A binder for this site on the HEPN domain-containing protein from Rubrobacteraceae had to cover a nonpolar helical patch bordered by arginines and a lysine. Such a patch invites hydrophobic side chains, while the charges around it need water or polar partners. Structures and binding effects alike were evaluated in silico by a model, not measured.

Target sequence: MSEVYALLDKAARSFDASEMLLNSGDVDFAASRSYYGYFYVAGALLLHEGHSFSRHGQVIAQYGRIFAKTDRMERRFHRAFMQAFSIRTAADYSTSPGLEAETVGDWTREGRAFQEAALRYLAQTEVEDTAP

Starting minibinder, 94 residues: MLSRRNRRLKRKFLRLFEERVAELGDPELSRVGTKLFEEAIDALFERSDISEEELADRFDEYFKNVVIGARIIIEDGDADLIEDLLDGLVGWVD

Predicted starting complex, target first:
């Protein structure tokens, strides 16, 4: 079991934490946890390809280049990842009202779909790597 | 190479982008965002036959997303990210 799957486990726990925070009415922290779920999924996929990046923008951009541009992953996940980044940034540094629990919930559901797609992608590449 | 129609549309919507991003009051965001939007709209025209009406209807969405991409580029301080971000922006044509 690799560091790749450890990151995916971290992603799952991040999405779980986001839902718990939403249920407690803590929308700001829920948005942050959901964003990190995306970050860990993208990081896992990049690491599977031999890439590791220290900055959030690098992870977002290189995920887009390697997986979304090539249609190796559906482009909607890159869109959601960028949107989650923007909302986390606003939630961390803004007194702005209007971040809705329903919106964060939608992003968390999309993030779980992203993780499920990543797991399918990794399973497909492992089968191809071990084919006779 | 853009058609004459697409060159006109690009000029129209680039001006609209420049006016709206300037309202945010951040000259660096204006410069990076405008460059990113110019490249995004070129890519959009290469990949689709988007109508003027659809482009107008979706402009607010494109504006928001280009601004997000520009902030990502600025935060990392790496202008080389522009090409890497383009496909995420244009994948919303469908």
């Amino acid at each position: 079991m690799s560091e790749v799957y450890a990151l995916l486990d971290k992603a799952a726990r991040s999405f779980d934490a986001s839902e718990m925070l939403l249920n407690s009415g803590d929308v700001d922290f829920a948005a942050s946890r959901s964003y990190y779920g995306y970050f860990y999924v993208a990081g896992a996929l990049l690491l599977h390809e031999g890439h590791s990046f220290s900055r959030h923008g690098q992870v977002i951009a290189q995920y887009g280049r390697i997986f979304a541009k090539t249609d190796r992953m559906e482009r909607r996940f890159h869109r959601a990842f960028m949107q989650a980044f923007s909302i986390r940034t606003a939630a961390d540094y803004s007194t702005s009202p209007g971040l809705e629990a329903e919106t964060v919930g939608d992003w968390t559901r999309e993030g779980r779909a992203f993780q499920e797609a990543a797991l399918r992608y990794l399973a497909q590449t492992e089968v191809e790597d071990t084919a006779p | 190479m853009l058609s004459r129609r697409n060159r006109r549309l690009k000029r129209k919507f680039l001006r609209l982008f420049e006016e709206r991003v300037a309202e945010l009051g951040d000259p660096e965001l204006s410069r990076v965002g405008t460059k990113l939007f110019e490249e995004a709209i070129d890519a959009l025209f290469e990949r689709s036959d988007i109508s003027e009406e659809e482009l107008a209807d979706r402009f607010d969405e494109y504006f928001k997303n280009v601004v997000i991409g520009a902030r990502i580029i600025i935060e990392d301080g790496d202008a080389d990210l522009i090409e890497d971000l383009l496909d995420g922006l244009v994948g919303w044509v469908d």

Initially, binder helix 3 laid I68 and I72 across the patch formed by target I60, M82 and F85, while helix 4 ran past target A61, R65 and K69. Every substitution was made in the binder, and each mutant was built from and compared with the best design so far, the incumbent.

The first mutant, I68N/I72L/E75K, scored below the starting design. On helix 3, I68 had contacted target M82 and S86, I72 had covered G57, I60, M82 and F85, and E75 had rested against F85. The mutant could not be placed reliably. Putting a polar amide on the patch while reshaping its neighbours may have spoiled the fit.

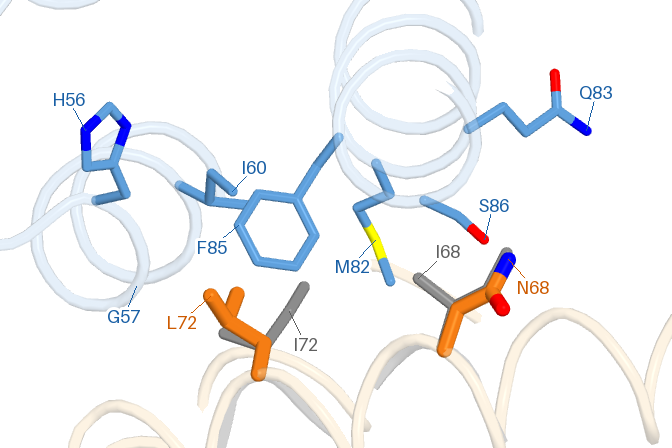
I72L and I68N are overlaid on the earlier pose near target I60, M82 and F85, with old side chains gray, new ones orange and target residues blue. Each close-up shows one of several predicted models, with close polar atoms joined by dashes; the text follows the consensus of the predictions, so the two can differ.

For R47K/I72Y/E75D, the predicted effect was negative. Binder R47, on helix 2, had no steady contact, whereas I72 and E75 both met target F85. No dependable pose emerged, but tyrosine may have crowded the patch, and aspartate offers less packing surface than glutamate.

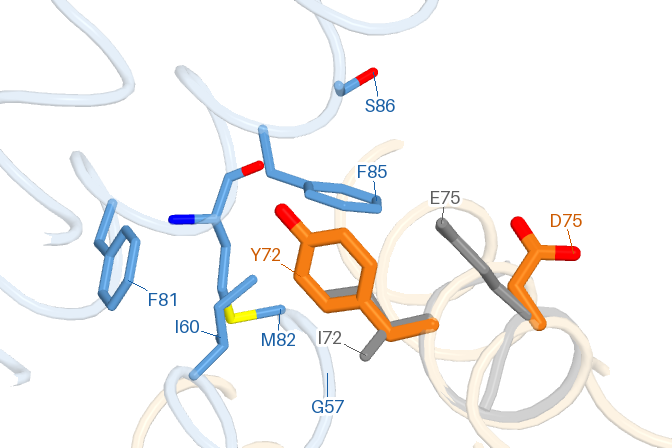
I72Y and E75D are overlaid on the earlier pose beside target I60, M82 and F85.

R47E/E75R/L89F also scored below the incumbent. It reversed two charges, one beside target F85, and enlarged a helix 4 leucine that had grazed target M82. With the new arrangement uncertain, the effects of charge and bulk could not be separated.

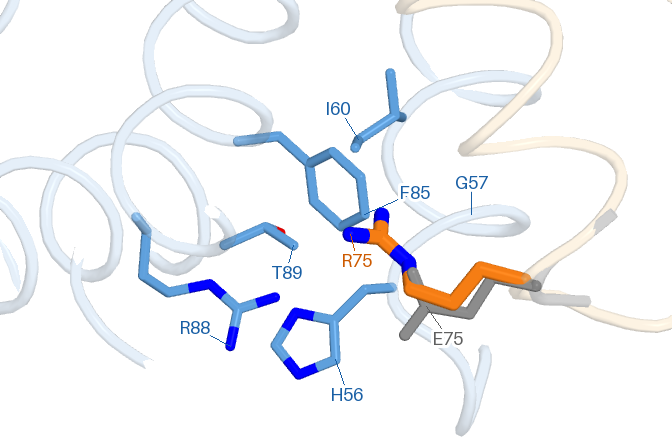
E75R is overlaid on the earlier pose near target F85, R88 and T89.

Combining E75V, D87Y and W92F had a negative predicted effect. The original residues had touched target F85, K69 and R79, respectively, and no reliable complex showed what their replacements did. Removing a helix 4 acid near lysine and shrinking a loop aromatic near arginine plausibly suited the basic rim less well.

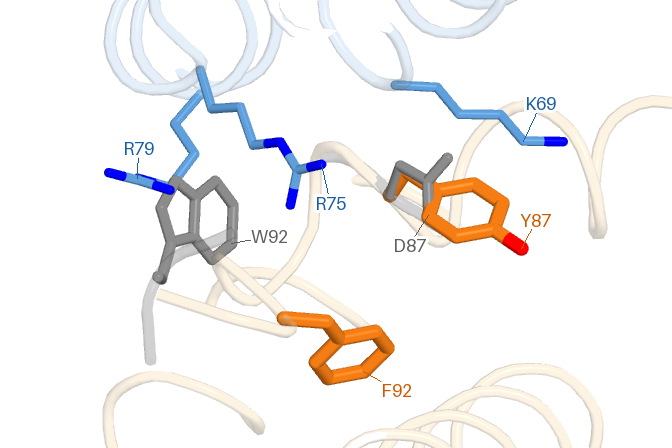
D87Y and W92F are shown with target K69, R75 and R79.

The mutant G69F/D84I/W92D scored below the incumbent. Binder G69, on helix 3, had no steady partner, but D84 had met target A61 and R65 and hydrogen-bonded to Q62. An isoleucine side chain cannot make that bond, and W92D removed the ring lying against target R79. Either loss could have mattered, though the pose was unresolved.

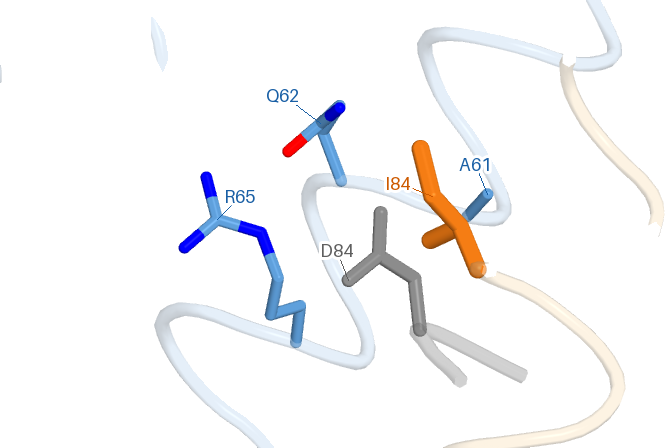
D84I is shown with target A61, Q62 and R65.

With I68Q/L81I/L85W, the predicted effect was again negative. Glutamine brought polarity to a position facing target M82, and the other substitutions reshaped two leucines that had touched target A61. Tryptophan may have been too bulky there, but no trustworthy pose confirmed this.

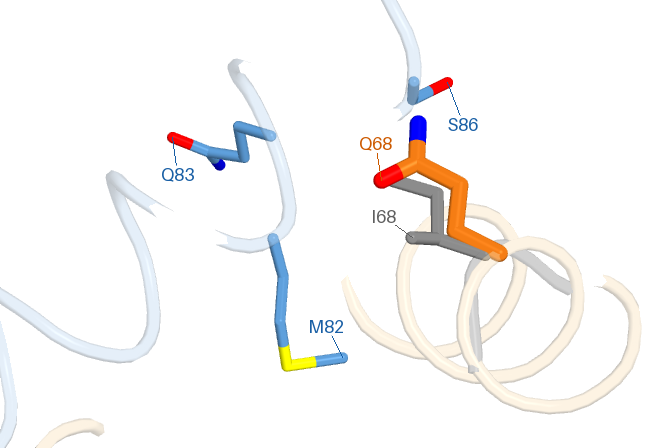
I68Q is overlaid on the earlier pose beside target M82, Q83 and S86.

D87R/L89V/G91D scored below the starting design, which remained the incumbent. Binder D87 had lain against target K69, L89 had brushed target M82, and loop residue G91 had skimmed target R75 and R79. The new contacts were uncertain; repulsion between the added arginine and target K69 was one possible cost.

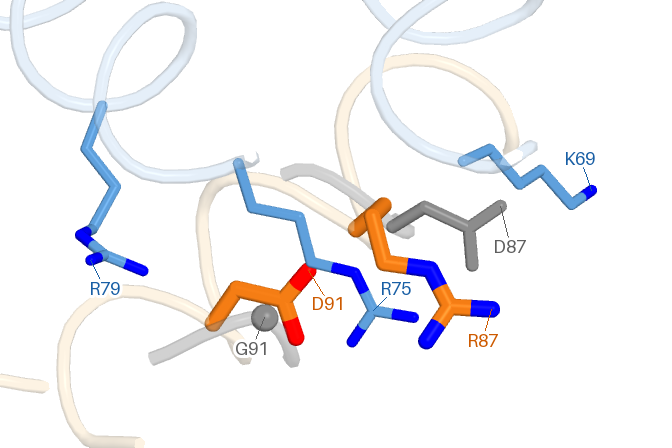
D87R and G91D are shown with target K69, R75 and R79.

A43D/K64E/N65M scored above the incumbent and replaced it. None of the original residues had held a steady contact. On helix 3, M65 now packed against target R79 and M82, and E64 lightly touched target Q83, while D43 on helix 2 still had no partner. Flexible, nonpolar methionine probably extended coverage of the patch, although its contribution was not isolated.

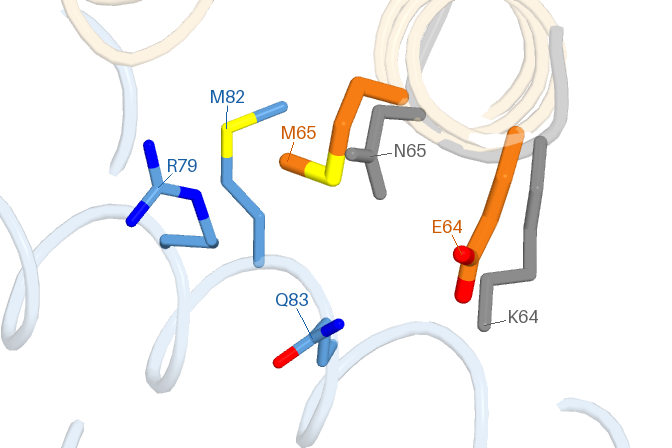
N65M and K64E are shown with target R79, M82 and Q83.

L89M scored about level with the new incumbent and was not kept. Leucine at this helix 4 position now packed against target M82, and methionine did likewise, suggesting that either hydrophobic chain could serve.

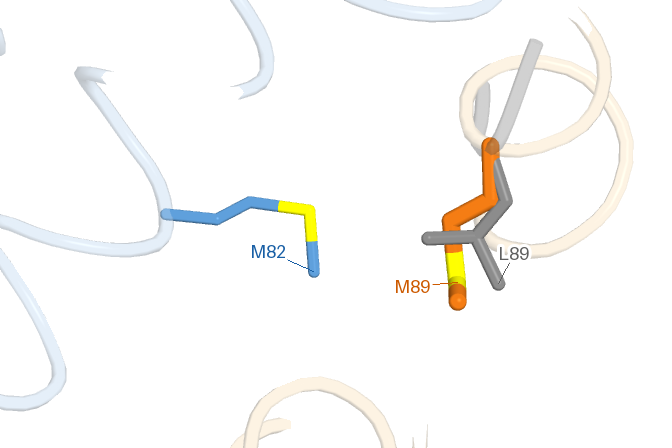
L89M is shown beside target M82.

The predicted effect of L89Q was strongly negative. Where leucine had contacted target M82, glutamine left the complex without a reliable pose. Since glutamine resembles the tolerated methionine in size, the likely problem was an amide in nonpolar surroundings with nothing to hydrogen-bond to.

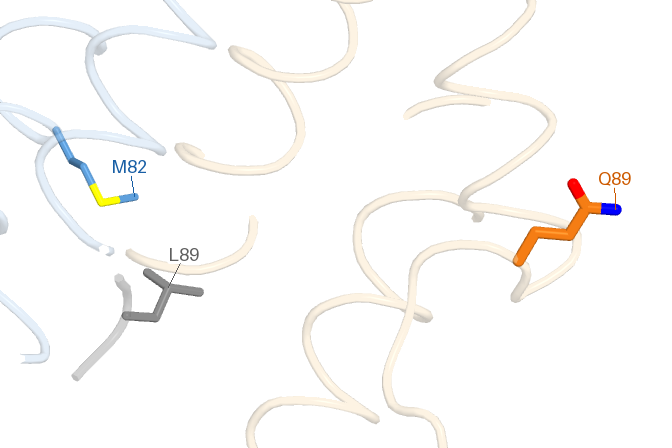
L89Q is overlaid on the earlier pose beside target M82.

L44I made essentially no predicted difference, and the incumbent stayed. Neither isomer at this helix 2 position made steady contact with the target.

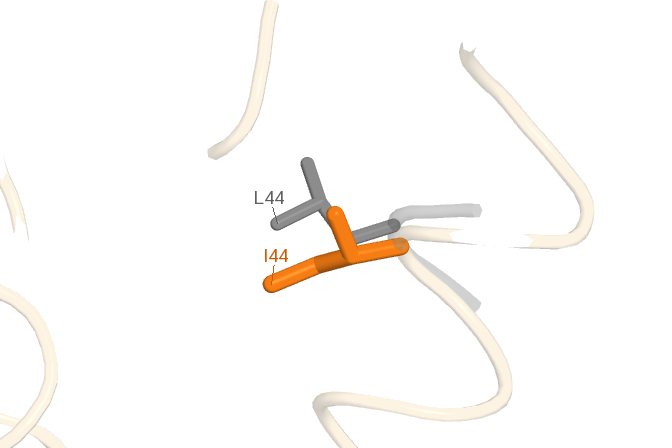
L44I is shown with no target residue close enough to draw.

E75L/G88D/V93D scored below the incumbent. Binder L75 still touched target F85 but lost glutamate's salt bridge to target R88. On helix 4, G88's backbone hydrogen bond to target H78 gave way to a hydrogen bond and packing from D88, while loop position 93 had no steady contact either way. The lost bridge, or the cost of partly burying an acid, may have outweighed the added packing.

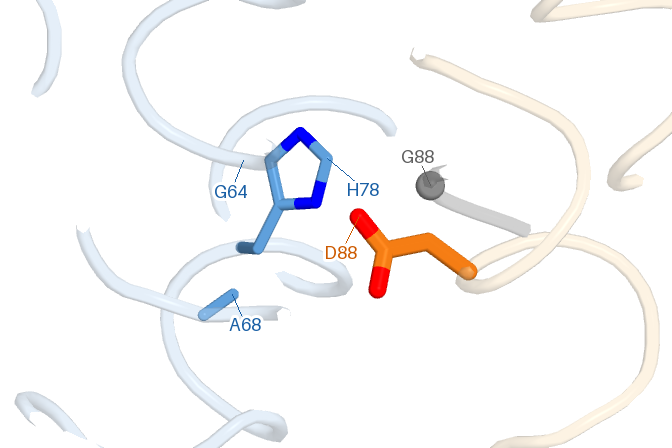
G88D is shown near target G64, A68 and H78, with the old binder overlaid on the new pose.

For E52D/E61Y/L89M, the predicted effect was positive, and all three were carried forward. On helix 3, position 52 stayed out of contact, but Y61 packed against target R79, which glutamate had only grazed. M89 retained the contact with target M82, and binder D76 gained a salt bridge to target R55. Aromatic rings pair well with arginine, and L89M alone had been neutral, making E61Y a likely but unproven contributor.

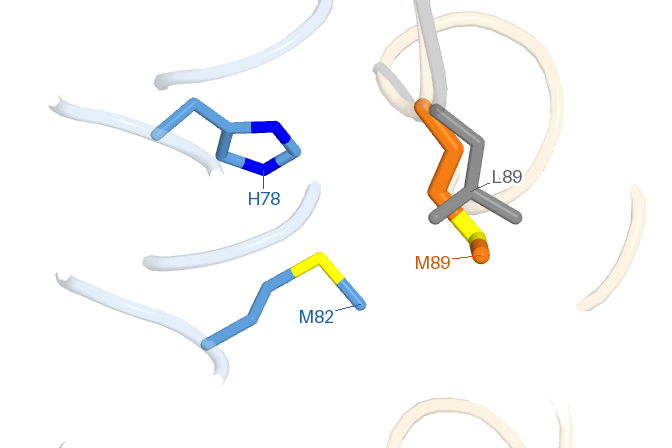
L89M is shown with target H78 and M82.

L85R scored far above the incumbent and took its place. This helix 4 leucine had packed against target A61, yet arginine merely brushed target Q58 and A61, so local contacts did not explain the gain. Elsewhere, binder D43 formed a salt bridge with target R75, and binder R47 packed against that same arginine despite their like charges. The bridges to target R55 and R88 disappeared, as did binder L81's contact with target G57. The substitution may have let the binder settle differently, engaging helix 2.

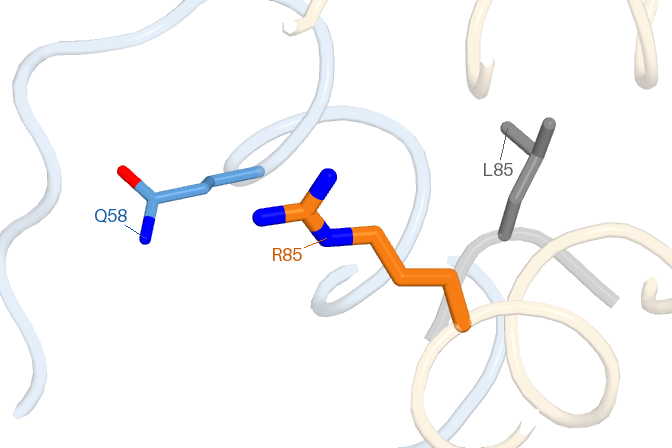
L85R is shown near target Q58, with the old binder overlaid on the new pose.

E75Y scored far below this incumbent. Glutamate had rested on target F85, whereas tyrosine only skimmed target D92. The binder shifted, with D76 losing its packing on target R55 and G57, and D87 leaving target R65. The rigid ring apparently could not fit where the slimmer glutamate had.

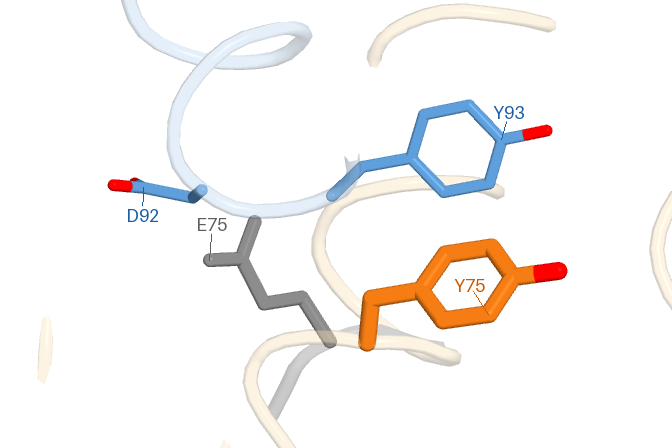
E75Y is shown near target D92 and Y93, with the old binder overlaid on the new pose.

The predicted effect of E28L was neutral, and it was not adopted. This helix 2 position lacked a steady target partner before and after, which probably explained why losing its charge mattered little.

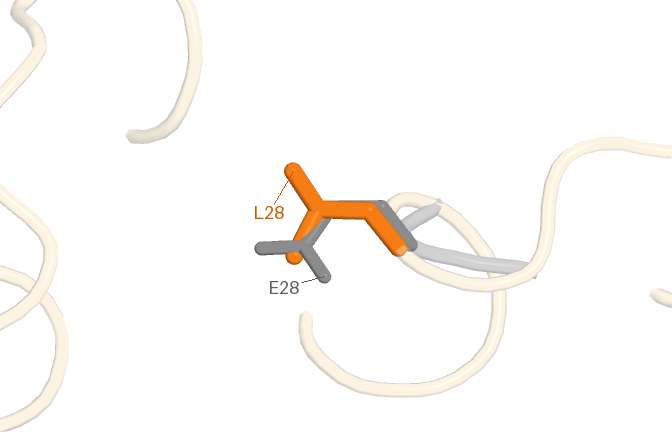
E28L is shown with no target residue within drawing range.

E19R/E28L/R85L had a strongly negative predicted effect. Positions 19, on helix 1, and 28 stayed off the interface, while the restored L85 packed against target A61. Contacts with target G57 and R88 returned, but binder D43 and R47 lost target R75, and M89 lost target I60. Given the earlier single substitutions, the reversion was the likeliest cause, although E19R was never tested alone.

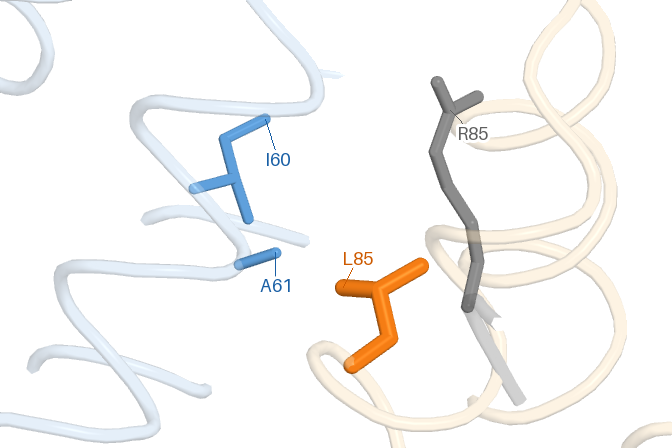
R85L is shown near target I60 and A61, with the old binder overlaid on the new pose.

The best design overall was therefore the L85R mutant, which also carried A43D, E52D, E61Y, K64E, N65M and L89M. It scored far above the start, with a confidently predicted interface.

Final sequence: MLSRRNRRLKRKFLRLFEERVAELGDPELSRVGTKLFEEAIDDLFERSDISDEELADRFDYYFEMVVIGARIIIEDGDADLIEDRLDGMVGWVD

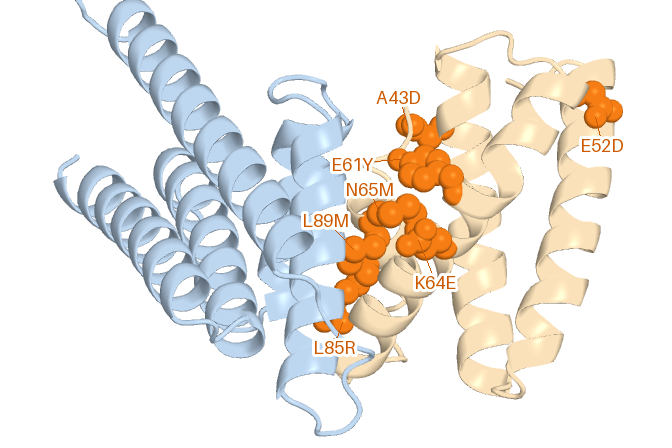
The final complex is shown with the target pale blue, the binder pale orange and side chains that differ from the start as orange spheres.

Against this target, the predictions favored a hydrophobic centre, with binder M65, I68, I72 and M89 surrounding target M82 and extending to I60 and F85. Leucine also served at position 89. At the rim they favored aromatic and acidic partners for arginine: binder Y61, W92 and D94 met target R79, and D43 paired with target R75. The backbone of binder residues 91 to 93 added hydrogen bonds to target H78 and R75.

Arginine was strongly preferred to leucine at binder position 85, apparently for indirect reasons, and every mutant that replaced E75 scored lower. The clearest things to avoid were glutamine at 89 and tyrosine at 75. Changes to binder I68, I72, D87 and W92 also accompanied predicted losses, but only in combinations, so the case for preserving each was less certain.